# Minibinder variants against a DUF3106 domain-containing protein

Our target was a DUF3106 domain-containing protein from Xanthomonadaceae.

Target sequence: MSASRLRLIAVTLPLLLWGHAAIAQSAPPAAWDQLTPAQRDLLIAPVRERWNSADAPTRERMLENARRWEAMTPAERAQARHGMHSWKHLPPEQREEVRALYNKLRTLPEADRQALRERWKEMSPEQRRRWAAENPAPSRDSGRER

Starting binder sequence: MSKAEEAMEDIKEYLFLITGGKLLEETSESDLKFLKSFLKDQYFEILPKFDPEEKKEFKKLFEEQEKELDKAIEKAKKREKAKK

Predicted starting complex, target first:
């Protein structure tokens, strides 16, 4: 698995096994326009709930963000979308790897940052885990240890 | 680190992730303005989960981070204006 754009979605398989056998075997359509209205409503529901529970300043920010999204280049959209999806769905282990990378980059001169980013892109998941163990982010004192 | 500090560090890491691994000083003006909106969204989502003392600390950290983003936006404006 690469650090690139899409995370594996492993969670859907158990739900598919609980339904009728035929439901689970086809992938959803790739294009938004190919979804049923019910599927679109399901996917939009979290955004609708966030809007309905927000105050007026937050609603205005949501619209501003949507306008900025619409104005973005395809590359900028892909980068932003990948980041949001990646963070929300990262396994805990990989979130720690991201923290390690972030903290290391903050300490490096600009020239060395580019070299580290290029190397990171080429690392396997195991190499990243090993690298993060050698370059740990500052430990958290959240009271887990007590 | 306090819970408020951990939450703010999580937000910063989230901002780092959504830029594709860029620090604020490496991020375009357009993206920085977008990040400012994300910071505010995350702040308002998380704030109610804290007790009163944690809210006070988290608000302070949020205000500091907004100032850092404003500074970065100004620097990005200068950097992008100087490029051809």
């Amino acid at each position: 698995m690469s650090a690139s754009r899409l995370r594996l979605i492993a969670v859907t398989l158990p739900l598919l096994l609980w339904g009728h056998a035929a439901i689970a075997q086809s992938a959803p359509p790739a294009a938004w326009d190919q979804l049923t209205p019910a599927q679109r409503d399901l996917l939009i529901a979290p955004v609708r709930e966030r809007w309905n529970s927000a105050d007026a300043p937050t609603r205005e920010r949501m619209l501003e963000n949507a306008r900025r999204w619409e104005a973005m280049t395809p590359a900028e959209r892909a980068q932003a979308r990948h980041g949001m999806h990646s963070w929300k769905h990262l396994p805990p282990e990989q979130r720690e790897e991201v923290r390690a990378l972030y903290n290391k980059l903050r300490t490096l001169p600009e020239a060395d940052r580019q070299a580290l980013r290029e190397r990171w892109k080429e690392m396997s998941p195991e190499q990243r885990r090993r690298w993060a163990a050698e370059n740990p982010a500052p430990s958290r004192d959240s009271g887990r240890e007590r | 680190m306090s819970k408020a500090e951990e939450a703010m560090e999580d937000i910063k890491e989230y901002l780092f992730l959504i830029t594709g691994g860029k620090l604020l000083e490496e991020t375009s003006e357009s993206d920085l303005k977008f990040l400012k909106s994300f910071l505010k969204d995350q702040y308002f989502e998380i704030l109610p989960k804290f007790d009163p003392e944690e809210k006070k600390e988290f608000k302070k950290l949020f205000e500091e981070q907004e100032k850092e983003l404003d500074k970065a936006i100004e620097k990005a404006k200068k950097r992008e204006k100087a490029k051809k």

Every structure and binding outcome here was computed, not measured.

## 1. E13N

For the binder carrying E13N, association with the target was predicted to be favored over the starting design. In the binder's first helix, Glu13 had touched the target's Trp87 and Tyr102 and formed a salt bridge with Arg99. Asparagine kept only Trp87, while the binder's Glu9 switched from target Arg106 to Arg99 and Arg140. So perhaps a charge beside those aromatic rings was unnecessary when a neighbor could serve Arg99. This variant became our baseline.

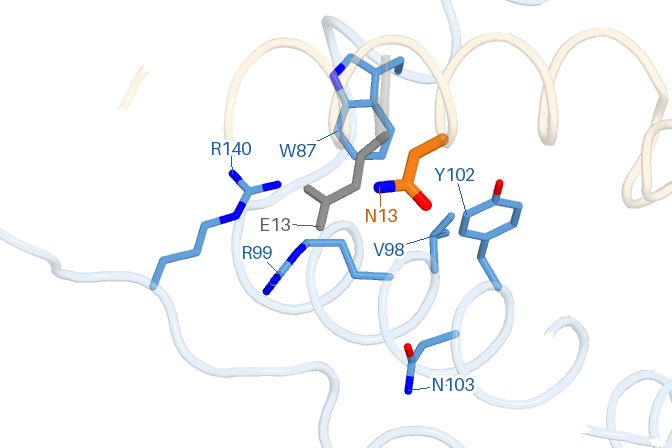
E13N, with the old side chain in gray, the new one in orange, and target residues including Trp87, Arg99 and Tyr102 in blue. Throughout, dashed lines are the polar contacts of just the one model drawn; the discussion ignores those that don't recur across predictions.

## 2. E25D

In silico, E25D raised affinity for the target. This binder loop residue paired with the target's Arg113 both before and after. The pose shifted, though, and the binder's Asp41 gained a salt bridge to target Arg68. The shorter acid may have helped by letting the whole binder settle differently. The change was kept.

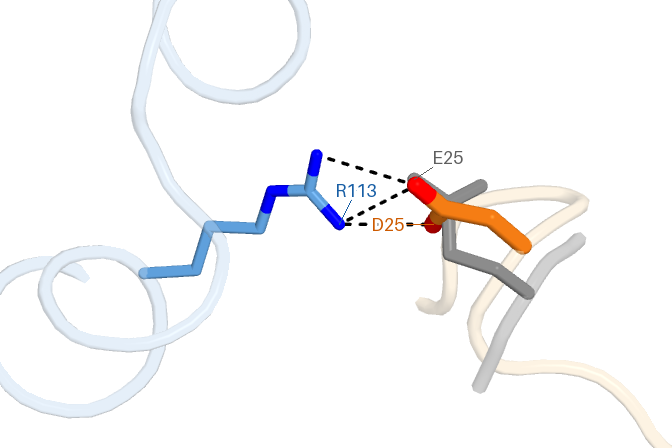
E25D beside the target's Arg113.

## 3. D10E

With D10E in place, predicted binding fell sharply. Asp10, in the binder's first helix, had formed a salt bridge with the target's Arg140, and the variant could not be placed reliably. Glutamate keeps the charge and adds just one methylene, so the contacts did not explain a loss this large on this baseline. Asp10 stayed.

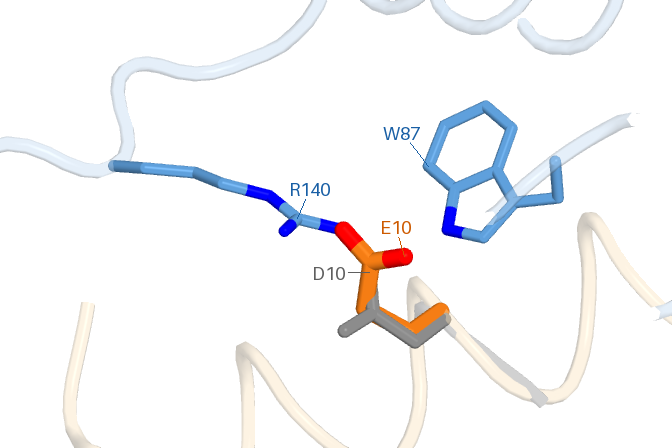
D10E laid onto the earlier design's pose, near target Trp87 and Arg140.

## 4. E9P

Judged against the baseline, E9P conferred greatly diminished binding in the prediction. The binder's Glu9 had bridged the target's Arg99 and Arg140; with proline, no trustworthy complex emerged. Remember that proline has neither a charge nor a backbone amide hydrogen, so it probably cost the salt bridges and disturbed the first helix as well. The change was dropped.

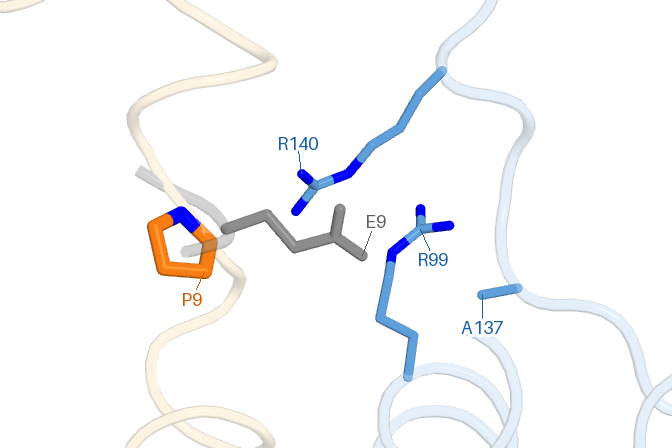
E9P overlaid on the earlier pose, with target Arg99, Ala137 and Arg140.

## 5. F16I

For the binder carrying F16I, modelled association was strongly disfavored relative to the baseline. From the binder's first helix, Phe16 had nestled among the target's Val98, Leu101, Tyr102 and Leu105. Isoleucine left the binding mode uncertain. It is hydrophobic too, but its shorter, branched shape presumably could not fill the ring's place. Phe16 remained.

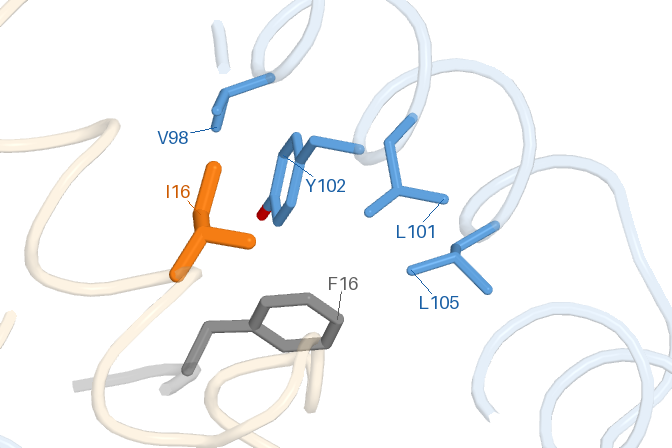
F16I among target Val98, Leu101, Tyr102 and Leu105.

## 6. L17M

L17M was expected, in silico, to raise affinity. Leu17, in the binder's first helix, had touched the target's Trp87 and Val98, and flexible methionine reached Gly83 as well. The pose also shifted: binder Ile18, Lys33 and Ser37 picked up target Met84, Arg68 and Asn65, respectively, while binder Asp41 lost its bridge to Arg68. The benefit could have come from the local fit or the wider rearrangement. Met17 joined the baseline.

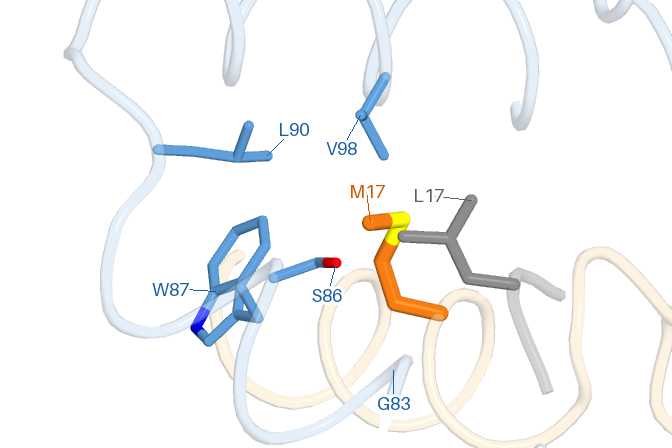
L17M with target Gly83, Ser86, Trp87, Leu90 and Val98.

## 7. Y14W

With Y14W in place, computed binding stayed about level. Tyr14, in the binder's first helix, had rested against the target's Met84, Trp87 and Lys88. Tryptophan kept these partners and added a hydrogen bond to the Met84 backbone, and binder Ile18 reached target Gly83. Notice that extra contacts brought no clear gain; either ring apparently served. The baseline kept tyrosine.

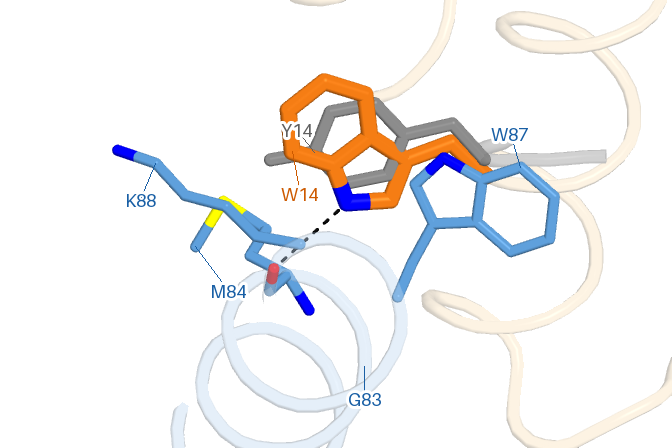
Y14W against target Gly83, Met84, Trp87 and Lys88.

## 8. F16R

Compared with the baseline, F16R gave much weaker predicted binding. The binder's Phe16 had occupied the patch formed by target Val98, Leu101, Tyr102 and Leu105, and arginine yielded no dependable arrangement. Burying a charge there would likely be costly. Together with isoleucine, this suggested a need for both nonpolar character and the ring's shape. Arginine was not retained.

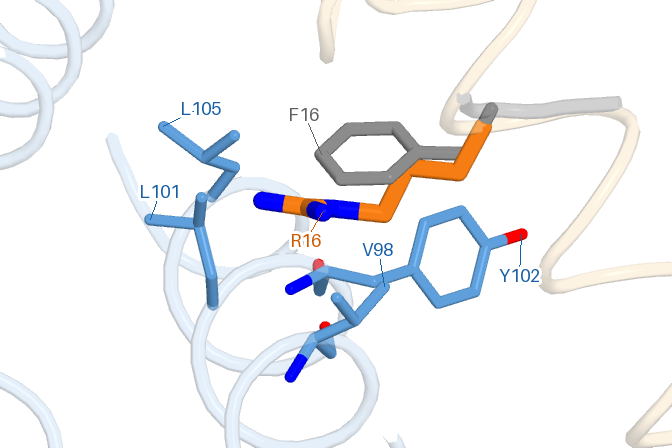
F16R laid onto the earlier pose, amid target Val98, Leu101, Tyr102 and Leu105.

## 9. L23Q

For the binder carrying L23Q, association was computed to be far less favorable than for the baseline. Leu23 had reached from the binder's loop to the target's Tyr102, Leu105, Arg106 and Arg113. The glutamine variant could not be positioned with any certainty. Arginine has a hydrocarbon stem, so this site was probably greasier than its charges suggest, and a poor home for an amide. Leucine stayed.

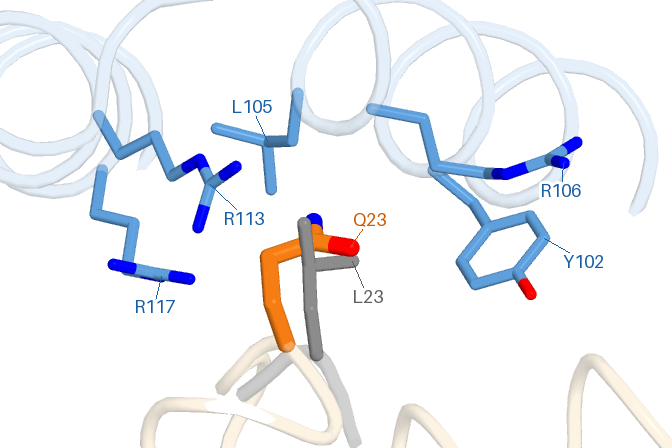
L23Q superimposed on the earlier pose, with target Tyr102, Leu105, Arg106 and Arg113.

## 10. L23V

In silico, L23V lowered affinity for the target. Valine in the binder's loop still met the target's Leu105, Arg106 and Arg113 but lost Tyr102, and binder Asp41 lost a salt bridge to target Arg61. Staying nonpolar seemed to preserve much of the fit, though valine was apparently too short to complete it. The change was set aside.

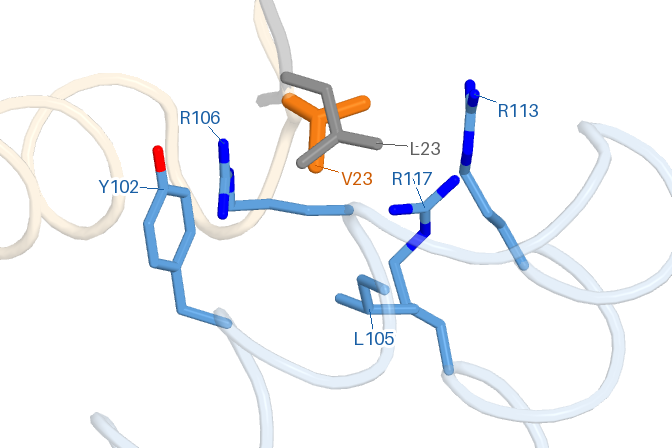
L23V near target Tyr102, Leu105, Arg106 and Arg113.

## 11. F44M

With F44M in place, modelled binding held roughly steady. Over in the binder's second helix, Phe44 had leaned on the target's Arg61, which methionine only grazed. Since loosening it made so little difference, this contact probably contributed little. The baseline was unchanged.

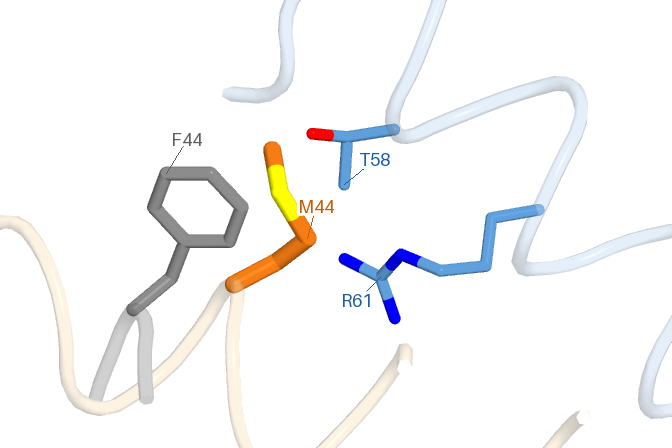
F44M beside target Thr58 and Arg61.

## 12. L23Y

Judged against the baseline, L23Y was predicted to diminish binding severely. Where the binder's loop leucine had fitted among target Tyr102, Leu105, Arg106 and Arg113, tyrosine produced no credible complex. We can infer a selective site: glutamine was perhaps too polar, valine too short and tyrosine too bulky. Leu23 was retained.

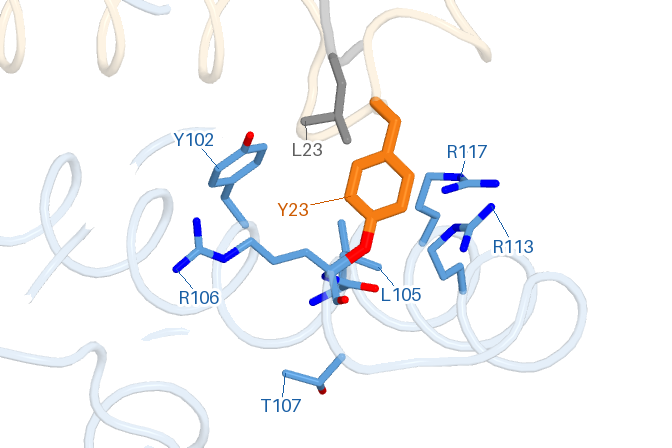
L23Y among target Tyr102, Leu105, Arg106, Thr107 and Arg113.

## 13. N13L

For the binder carrying N13L, predicted association was favored over the baseline. By now Asn13, in the binder's first helix, touched the target's Trp87 and Arg99. Leucine held both and added Tyr102. Recall that the original glutamate had touched these same residues, so the advantage plausibly lay in covering them with a nonpolar side chain. Leu13 was carried forward.

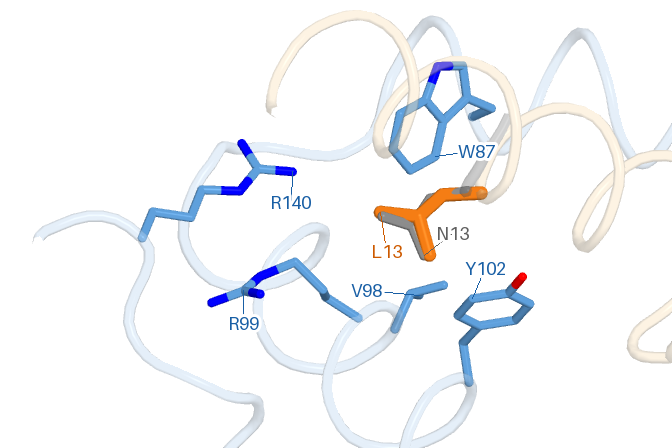
N13L with target Trp87, Val98, Arg99 and Tyr102.

## 14. S37T

In silico, S37T left affinity essentially unaltered. Ser37, in the binder's second helix, had only brushed the target's Asn65 and Arg68, and threonine brushed Asn65 alone. Binder Lys33 lost touch with target Arg68, as did binder Phe34 with target Met84, suggesting that these contacts bore little load. Serine remained.

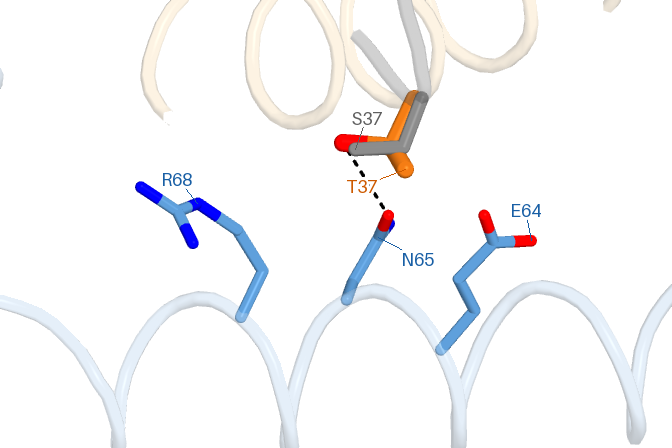
S37T near target Glu64, Asn65 and Arg68.

## 15. F44Y

With F44Y in place, predicted binding stayed about level. Tyrosine lay against the target's Arg61, just as the binder's Phe44 had, and its hydroxyl found no new partner. Like methionine, it pointed to a tolerant spot on the second helix. The baseline kept phenylalanine.

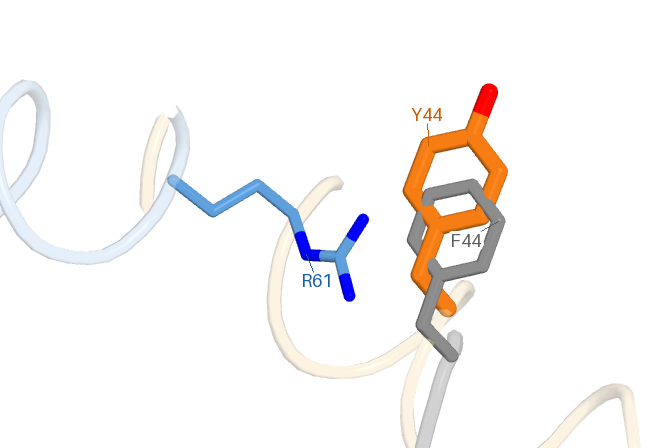
F44Y beside the target's Arg61.

## 16. M17T

Relative to the baseline, M17T conferred no clear change in computed binding. The binder's Met17 had by now spread across target Gly83, Ser86, Trp87 and Val98. Threonine kept Trp87 and made a hydrogen bond to the Gly83 backbone, which may have offset the lost packing. Both residues engaged Gly83, which leucine had not been doing when it was replaced. Methionine stayed.

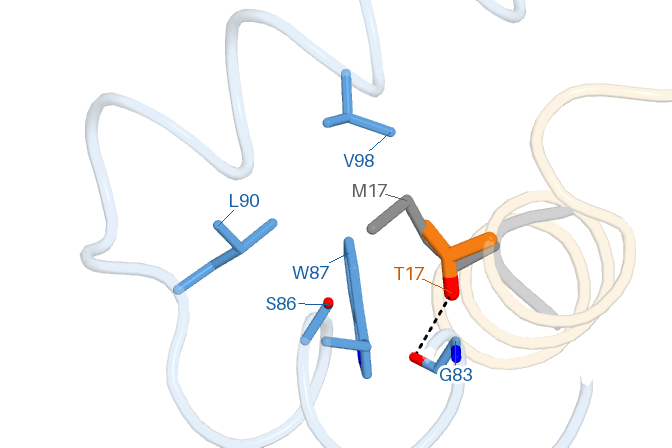
M17T with target Gly83, Ser86, Trp87 and Val98.

## 17. D31V

For the binder carrying D31V, modelled association was strongly favored over the baseline. Asp31, in the binder's second helix, had held its negative charge close to the target's Glu76. Valine instead sat against Glu76 and Met72. Binder Ser28 gained a hydrogen bond to Glu76, binder Ser30 reached Met72, and binder Glu26 met target Glu110. Relieving the repulsion while adding a nonpolar surface probably let this region close up. This became the baseline.

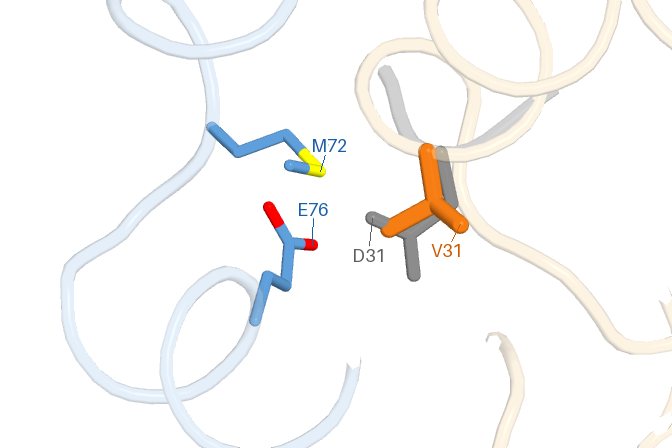
D31V next to target Met72 and Glu76.

## 18. E26G

In silico, E26G made little difference to affinity. The binder's loop Glu26 had formed salt bridges with the target's Arg113 and Arg117, but had also sat against the like-charged Glu110. Glycine made no lasting contact, and binder Asp25 now lay near Glu110. Lost attraction and altered repulsion may have roughly balanced, though the contacts did not settle this. Glu26 was kept.

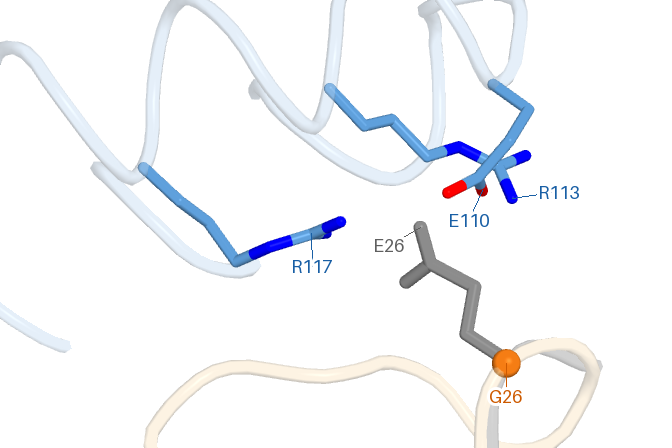
E26G with target Glu110, Arg113 and Arg117.

## 19. D10E

With D10E in place on this later baseline, predicted binding stayed about level. Glutamate in the binder's first helix kept the salt bridge to target Arg140 and added one to Arg95, without evident benefit. The same change had been very damaging before L17M, N13L and D31V. Perhaps a better-anchored binder could absorb it, but no variant showed which change made the difference. Asp10 stayed.

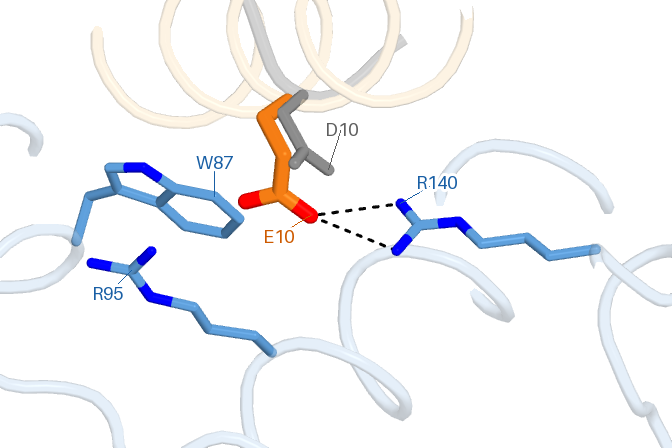
D10E near target Trp87, Arg95 and Arg140.

## The best design and what this target wanted

The best design was variant 17, predicted to bind far better than the start, from which it differed by E13L, L17M, E25D and D31V.

Final binder sequence: MSKAEEAMEDIKLYLFMITGGKLLDETSESVLKFLKSFLKDQYFEILPKFDPEEKKEFKKLFEEQEKELDKAIEKAKKREKAKK

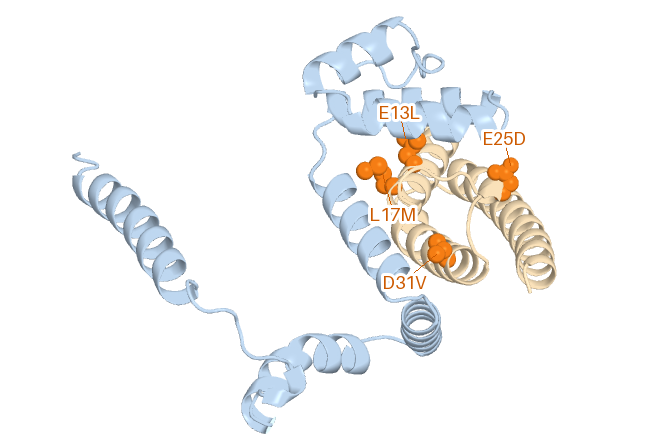
The whole final complex, with the target in pale blue, the binder in pale orange, and side chains that differ from the start as orange spheres.

So what should we take away? The binder's Phe16 and Leu23 appeared to carry the interface, around the target's Tyr102 and Leu105. The predictions favored phenylalanine and leucine there over every replacement tried. Beside target Trp87, they favored nonpolar leucine at binder position 13 and methionine at 17, where threonine did about as well, and accepted either tyrosine or tryptophan at 14. Facing target Met72 and Glu76, they strongly preferred a small hydrophobic residue, valine, to aspartate at binder position 31.

Acids at binder positions 9, 10 and 25 paired with target arginines, with aspartate favored at 25 and the safer choice at 10. Binder positions 26, 37 and 44 tolerated the changes tried. The things to avoid in the binder, by these predictions, were proline at position 9 in the first helix, an acid facing the target's Glu76, and any change of shape or polarity that spoiled the fit at positions 16 and 23.